Target, a DUF4440 domain-containing protein from Gammaproteobacteria: MDILIEQEVALHQPDVRHNKQEVARLVHPSFREVGKSGRSFDFDTIMEMMAEEKTSLGHIHSQDFEIIPLEPSTHLLLYRTAWIDKLGTKAHFTKRSSIWSFNGENWQLKYHQGTPCEEFELVT

Starting nanobody, numbered sequentially along the chain: QVQLQESGGGLVQPGGSLRLSCAASGRILSRDVMSWFRQAPGKEREFVAVAFGGGGGAFYADSVQGRFTVSRDDAKNTVYLQMNSLKPEDTAVYYCAIIVYLSARSRRRYWGQGTQVTVSA

A model of the two together, with the target as the first chain:
């Protein structure tokens, strides 16, 4: 199931996030997300937000992936992230959960939530 | 690059059973999925079942749940479809399909030529 980890990481990449066709391939139309402020986002909202994102001078680092099968066609993905700016400064330490579902042709992201957490040591 | 060879189709009476096989040539990894689709006359091709590699189990269309069993032999690169309690509405050309995941951004889908299953009194 390493394909789910690769697809999750691909959705962090600016070139994927700006490509509406790729996002629509990887994200289920019924997608829901809850942000750290408690605001909820749906598929249409994240499509608009990703298309309008400014080019970032940093990147997301991710580690400690765990895949928990819920059903053969549905998996919970758990992991941790930090933002690394262009100077190497680490911020926004977050524990994340995602639900991936197979639709007969593709694995698609159906749910995402991040919760701020204490700083952890990055594995490089 | 991947070639698929289906077998096992035929004519069967309602309530009968058939077992389909699909052997793949080429490199198939546990992350790749092997599946069955079908197309009845005058209808669109529809999903039937998928076998996940590495002991990942199976997923079925509602119309065949409980009657069909898909299984996968990774050593032989072969997927099977055991069809029990067959009904006239199961009459279709059955296609083997493989999705090869090259990366998160690239996948290739391969289709077999299909095998006819006819369920008739």

All structures and binding outcomes here are computed predictions, and none has been measured.

## Candidate 1

Changing A to D at position 104 and R to M at position 105, both in CDR3, brings a large predicted loss. In the starting design, our first reference, A104 rests against the target's E6 and Q7, and its backbone hydrogen-bonds to the target's R25. Binder R105 forms a salt bridge with the target's D15 and lies against V16. The candidate has no reliable pose, perhaps because it puts an acid beside E6, removes the charge paired with D15, or both.

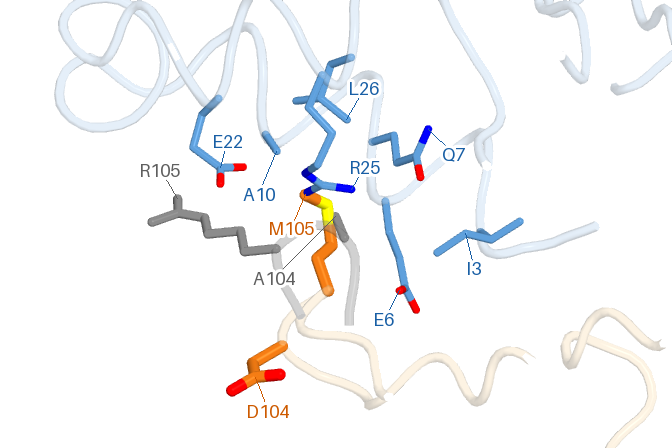
A104D and R105M near target E6, Q7 and R25, with old side chains gray, new ones orange and target residues blue. Only one of the repeated predictions is pictured each time, with dashes for its possible hydrogen bonds; a bond that most other predictions lack is treated as absent in the text.

## Candidate 2

With I to P at position 99 and A to S at position 104, the design ranks far lower. Binder I99 had touched the target's E105, but now the complex cannot be modelled with confidence. Proline may distort the base of CDR3, and serine adds polarity at a close contact.

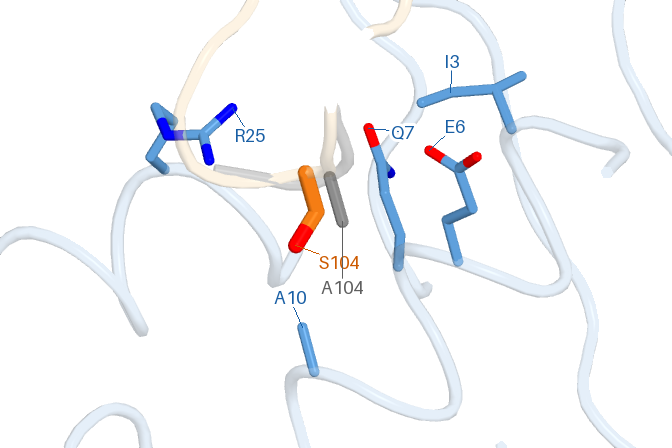
A104S with target I3, E6, Q7, A10 and R25.

## Candidate 3

V to D at position 50 and R to I at position 105 are together expected to hurt badly. No dependable pose emerges. Binder V50, in CDR2, sits against the target's F102, an unwelcoming neighbour for a charge, and isoleucine cannot keep the salt bridge to the target's D15.

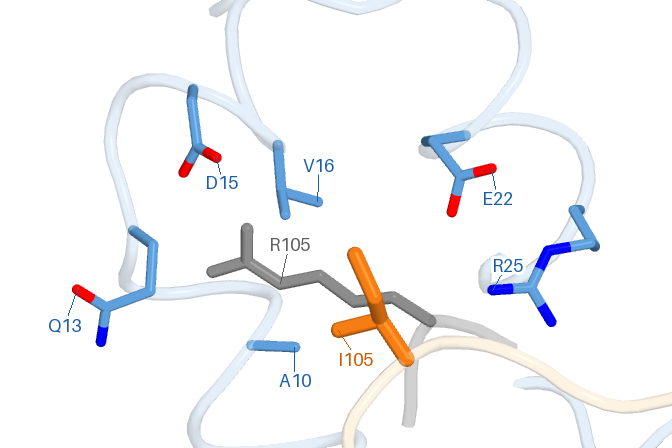
R105I laid onto the earlier pose, near target D15, V16 and R25.

## Candidate 4

G to L at position 57, in CDR2, with S to R at position 103 is far inferior by the score. Binder G57 only grazes the target's P72, and binder S103 grazes I3 and E6. The larger side chains may not fit, though the pose is too uncertain to tell.

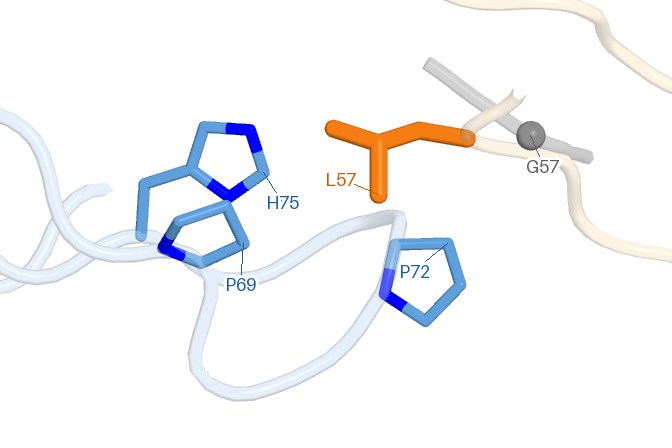
G57L beside target P69, P72 and H75.

## Candidate 5

R to N at position 107 and R to K at position 109 give a predicted gain. Binder N107 keeps the hydrogen bond to the target's N106 without holding a positive charge near the target's R25. Binder K109 preserves the salt bridge to the target's E105. Reduced repulsion could contribute, but neither CDR3 change is tested alone. This becomes the reference.

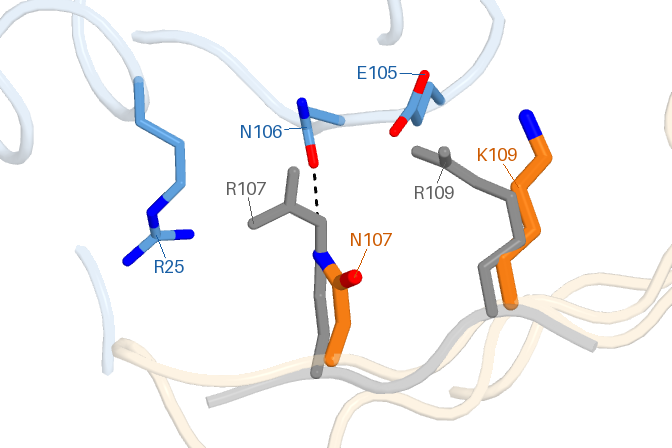
R107N and R109K with target R25, E105 and N106.

## Candidate 6

The pairing of V to I at position 33, in CDR1, and N to G at position 107 ranks lower. Binder I33 meets the target's F102 as valine did, but glycine gives up the hydrogen bond to the target's N106, and binder Y101 leaves the target's W107. The missing bond is one possible cause.

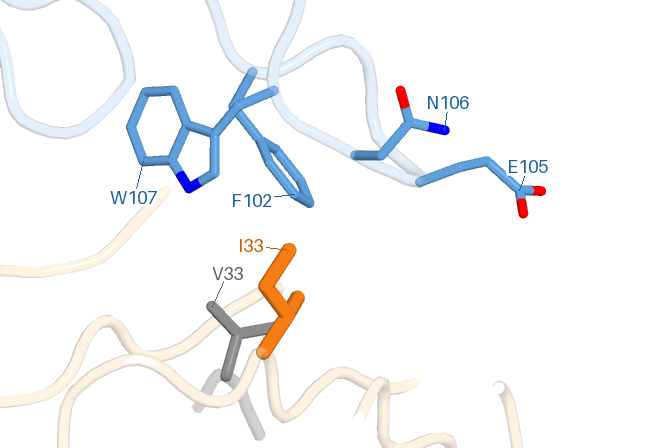
V33I with target F102, E105, N106 and W107.

## Candidate 7

On its own, G to K at position 57 is a large predicted loss. The lysine settles against the target's P72, and contacts shift elsewhere. Binder I99, Y101 and R105 gain contacts with the target's F102, N106 and R25, respectively. Meanwhile, binder R31, F47 and Y101 lose theirs with the target's D2, G104 and W107. A side chain here seems to disturb the wider fit.

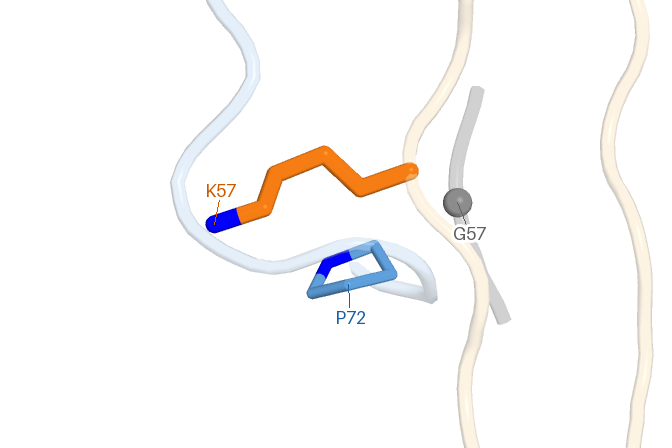
G57K beside target P72.

## Candidate 8

F to T at position 52, combined with A to V at position 104, ranks far below the reference. Binder F52, in CDR2, spans the target's P72, S73, F102 and W107, a surface threonine is probably too small to cover. Valine adds bulk beside the target's E6 and Q7. No trustworthy pose is found.

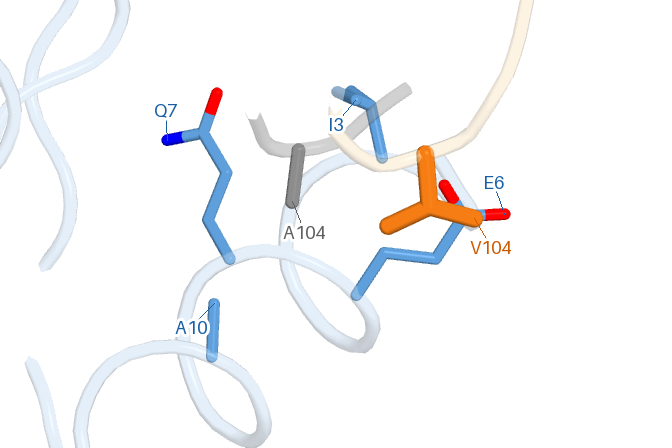
A104V laid onto the earlier pose, with target I3, E6, Q7 and A10.

## Candidate 9

V to L at position 33 is expected to help. Leucine keeps the contact with the target's F102, and the binder's F59 and framework F47 now join it against that ring. Binder I99 parts from the target's E105, and binder Y101 from W107. The longer aliphatic side chain appears to favor a fuller hydrophobic cluster around F102. L33 is carried into the new reference.

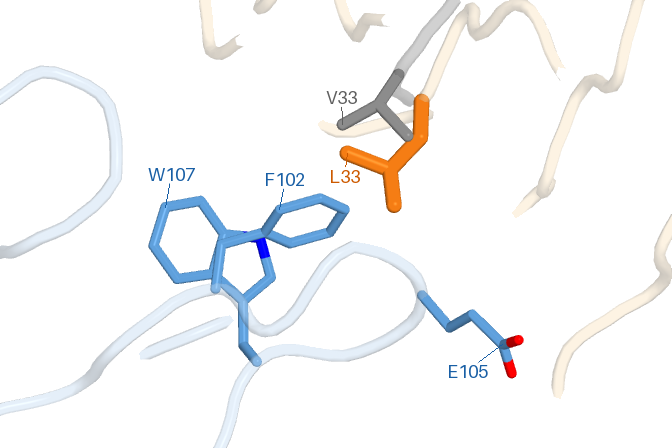
V33L with target F102, E105 and W107.

## Candidate 10

V to I at position 100 leaves the ranking essentially level. Neither residue makes a lasting contact with the target from this CDR3 position, which fits the lack of effect. The reference keeps valine.

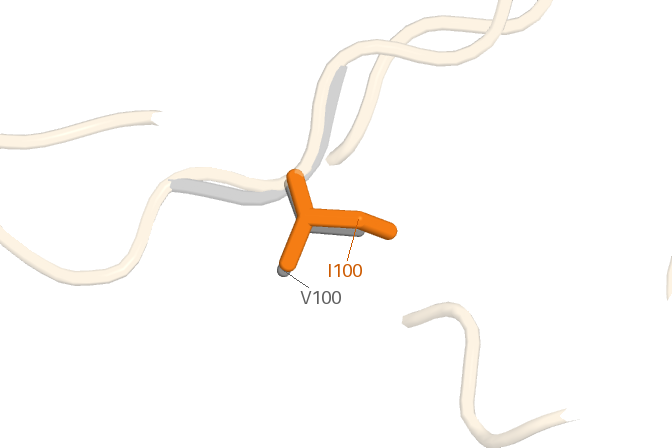
V100I, with no target residue close enough to draw.

## Candidate 11

R to A at position 31, in CDR1, with N to R at position 107 is superior by the score. Alanine abandons the salt bridges to the target's D2 and E6 and the contact with I3. Binder N107 had by now only brushed the target's R25. The restored arginine hydrogen-bonds to the target's N106 and the backbone of E105, although it brings positive charge near R25 again. Binder F37 and F47 lose contact with the target's E105 and F102, respectively.

The hydrogen bonds may outweigh these costs, but the credit cannot be divided between the changes. Arginine's return also cautions against reading candidate 5 simply as relief of repulsion. Both changes enter the reference.

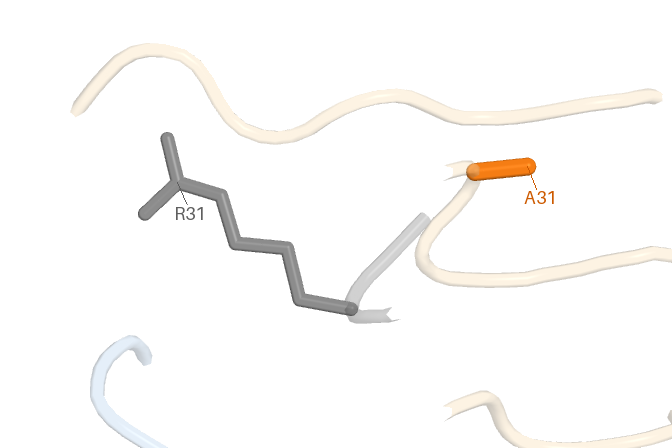
R31A, with the old binder laid onto the new pose and no target residue close enough to draw.

## Candidate 12

A steep predicted loss follows Y to K at position 101 and S to T at position 103. Binder Y101 had rested on the target's hydrophobic I3, which S103 only skims. Trading the ring for a charged chain may remove useful packing, but there is no convincing pose to inspect.

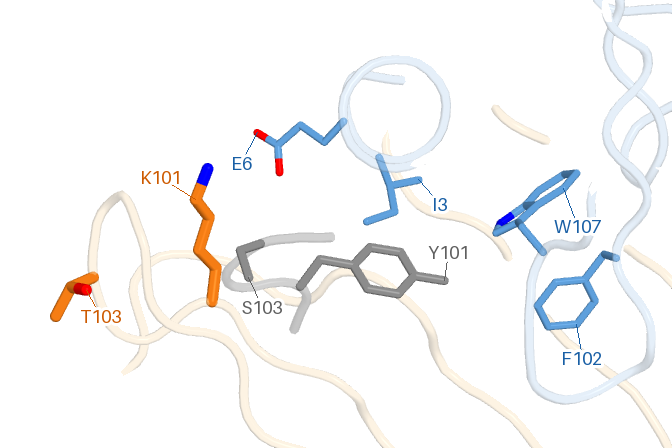
Y101K and S103T laid onto the earlier pose, with target I3, E6, F102 and W107.

## Candidate 13

G to N at position 57 and A to H at position 104 are expected to hurt. Binder N57 leans on the target's P72. Binder H104 trades the target's E6 for A10 and adds a hydrogen bond to R25, while binder Y101 regains the target's W107.

However, binder F52, R105 and R107 lose their contacts with the target's S73, V16 and E105 backbone, respectively, and binder R105 nears the like-charged target R25. The added bulk may displace neighbouring residues.

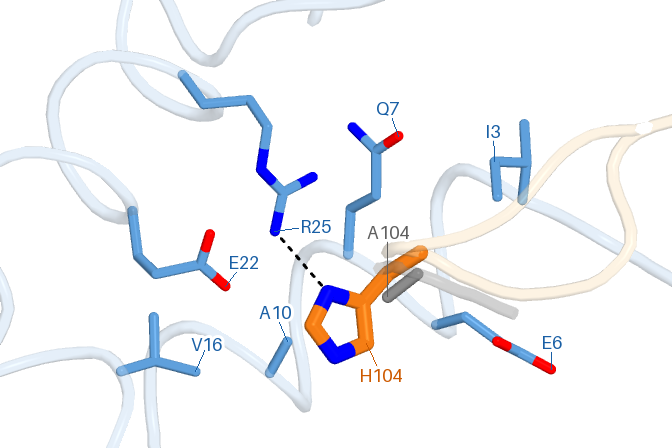
A104H with target E6, Q7, A10 and R25.

## Candidate 14

With L to K at position 33 and A to W at position 58, the candidate ranks much lower. Its placement on the target is unresolved. Lysine would bring charge into the cluster around the target's F102, while tryptophan could crowd CDR2 where alanine scarcely reached the target's P72.

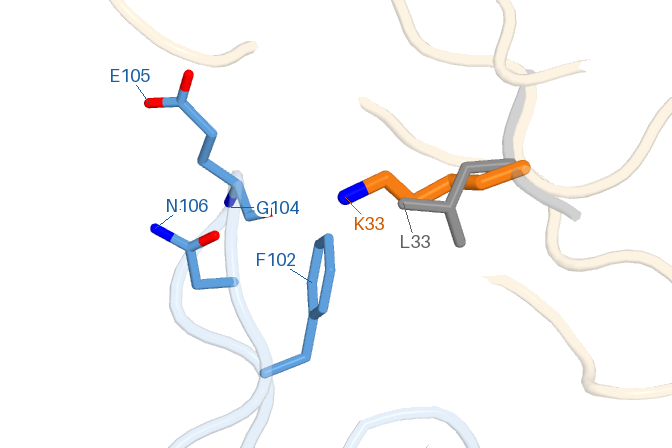
L33K laid onto the earlier pose, with target F102, G104, E105 and N106.

## Candidate 15

L to Y at position 33 plus A to Q at position 104 is markedly inferior by the score. Binder Y33 keeps the target's F102 and both touches and hydrogen-bonds to W107. Binder Q104 retains alanine's contacts, reaches the target's A10, and adds hydrogen bonds with E6 and R25. Binder R105 slips off the target's V16, but the contacts do not explain so large a drop.

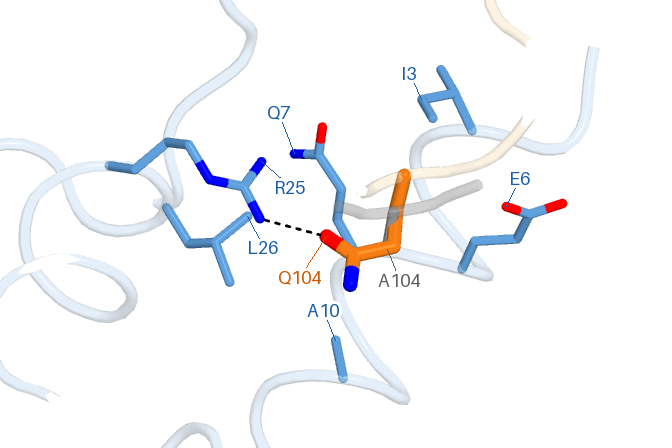
A104Q with target E6, Q7, A10 and R25.

## Candidate 16

F to L at position 52 and G to D at position 56 produce a large predicted loss, with no credible pose. Leucine is hydrophobic but may lack the breadth to span the target's P72, S73, F102 and W107. Aspartate also adds charge and reduces backbone freedom where glycine just reached P72.

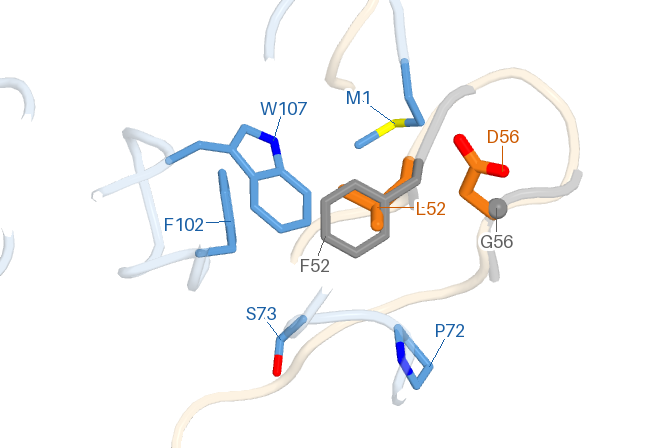
F52L and G56D with target P72, S73, F102 and W107.

## Candidate 17

G to Y at position 57 with Y to G at position 101 is expected to hurt severely. The binding arrangement is again uncertain. One change adds bulk near the target's P72, and the other strips away the ring that met the target's I3.

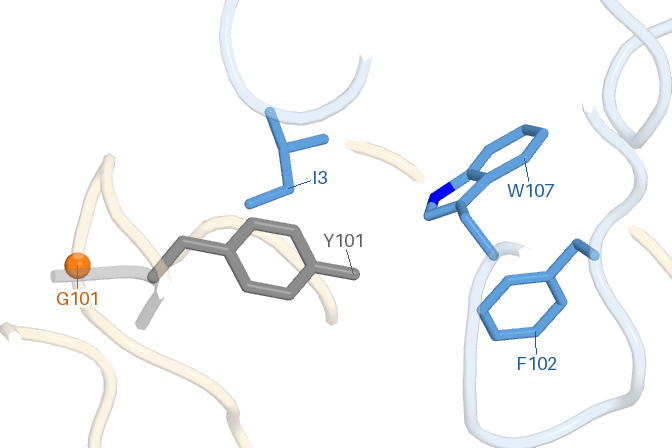
Y101G laid onto the earlier pose, with target I3, F102 and W107.

## What the predictions favor

Candidate 11 is the best overall, ranking far above the start with a confidently predicted interface. Its net changes are R to A at position 31, V to L at position 33 and R to K at position 109.

Final sequence: QVQLQESGGGLVQPGGSLRLSCAASGRILSADLMSWFRQAPGKEREFVAVAFGGGGGAFYADSVQGRFTVSRDDAKNTVYLQMNSLKPEDTAVYYCAIIVYLSARSRRKYWGQGTQVTVSA

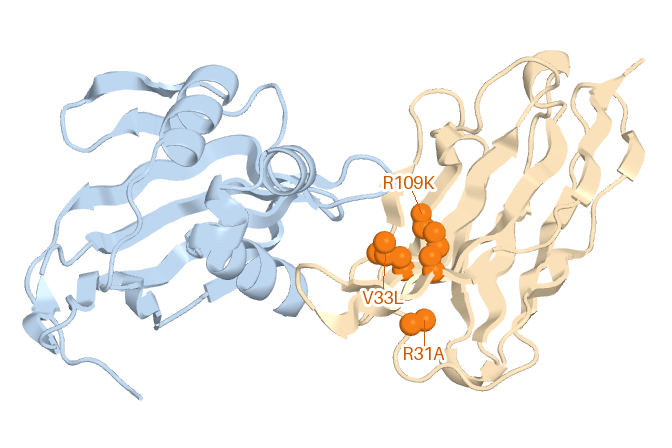
The final complex, with the target pale blue, the binder pale orange and side chains that differ from the start as orange spheres.

The predictions favor hydrophobic cover for the target's F102, supplied by binder L33, V50, F52 and F59. Leucine at position 33 has the clearest support, as the only gain from a lone change. Binder F52 extends this cover to the target's P72, S73 and W107, while binder F47 meets the target's G104.

In CDR3, the favored pattern is an aromatic Y101 against the target's I3 and a small A104 beside the target's E6 and Q7, with its backbone bonded to R25. Positive side chains at binder positions 105 and 109 pair with the target's D15 and E105, and a hydrogen-bonding residue at binder position 107 reaches the target's N106. The best design manages without the salt bridges of binder R31.

The predictions argue against adding a side chain at binder position 57, placing charge against the target's F102, shrinking binder F52, or replacing binder Y101, A104 or R105. Only the first warning rests on an isolated change. The others come from pairs and are less certain.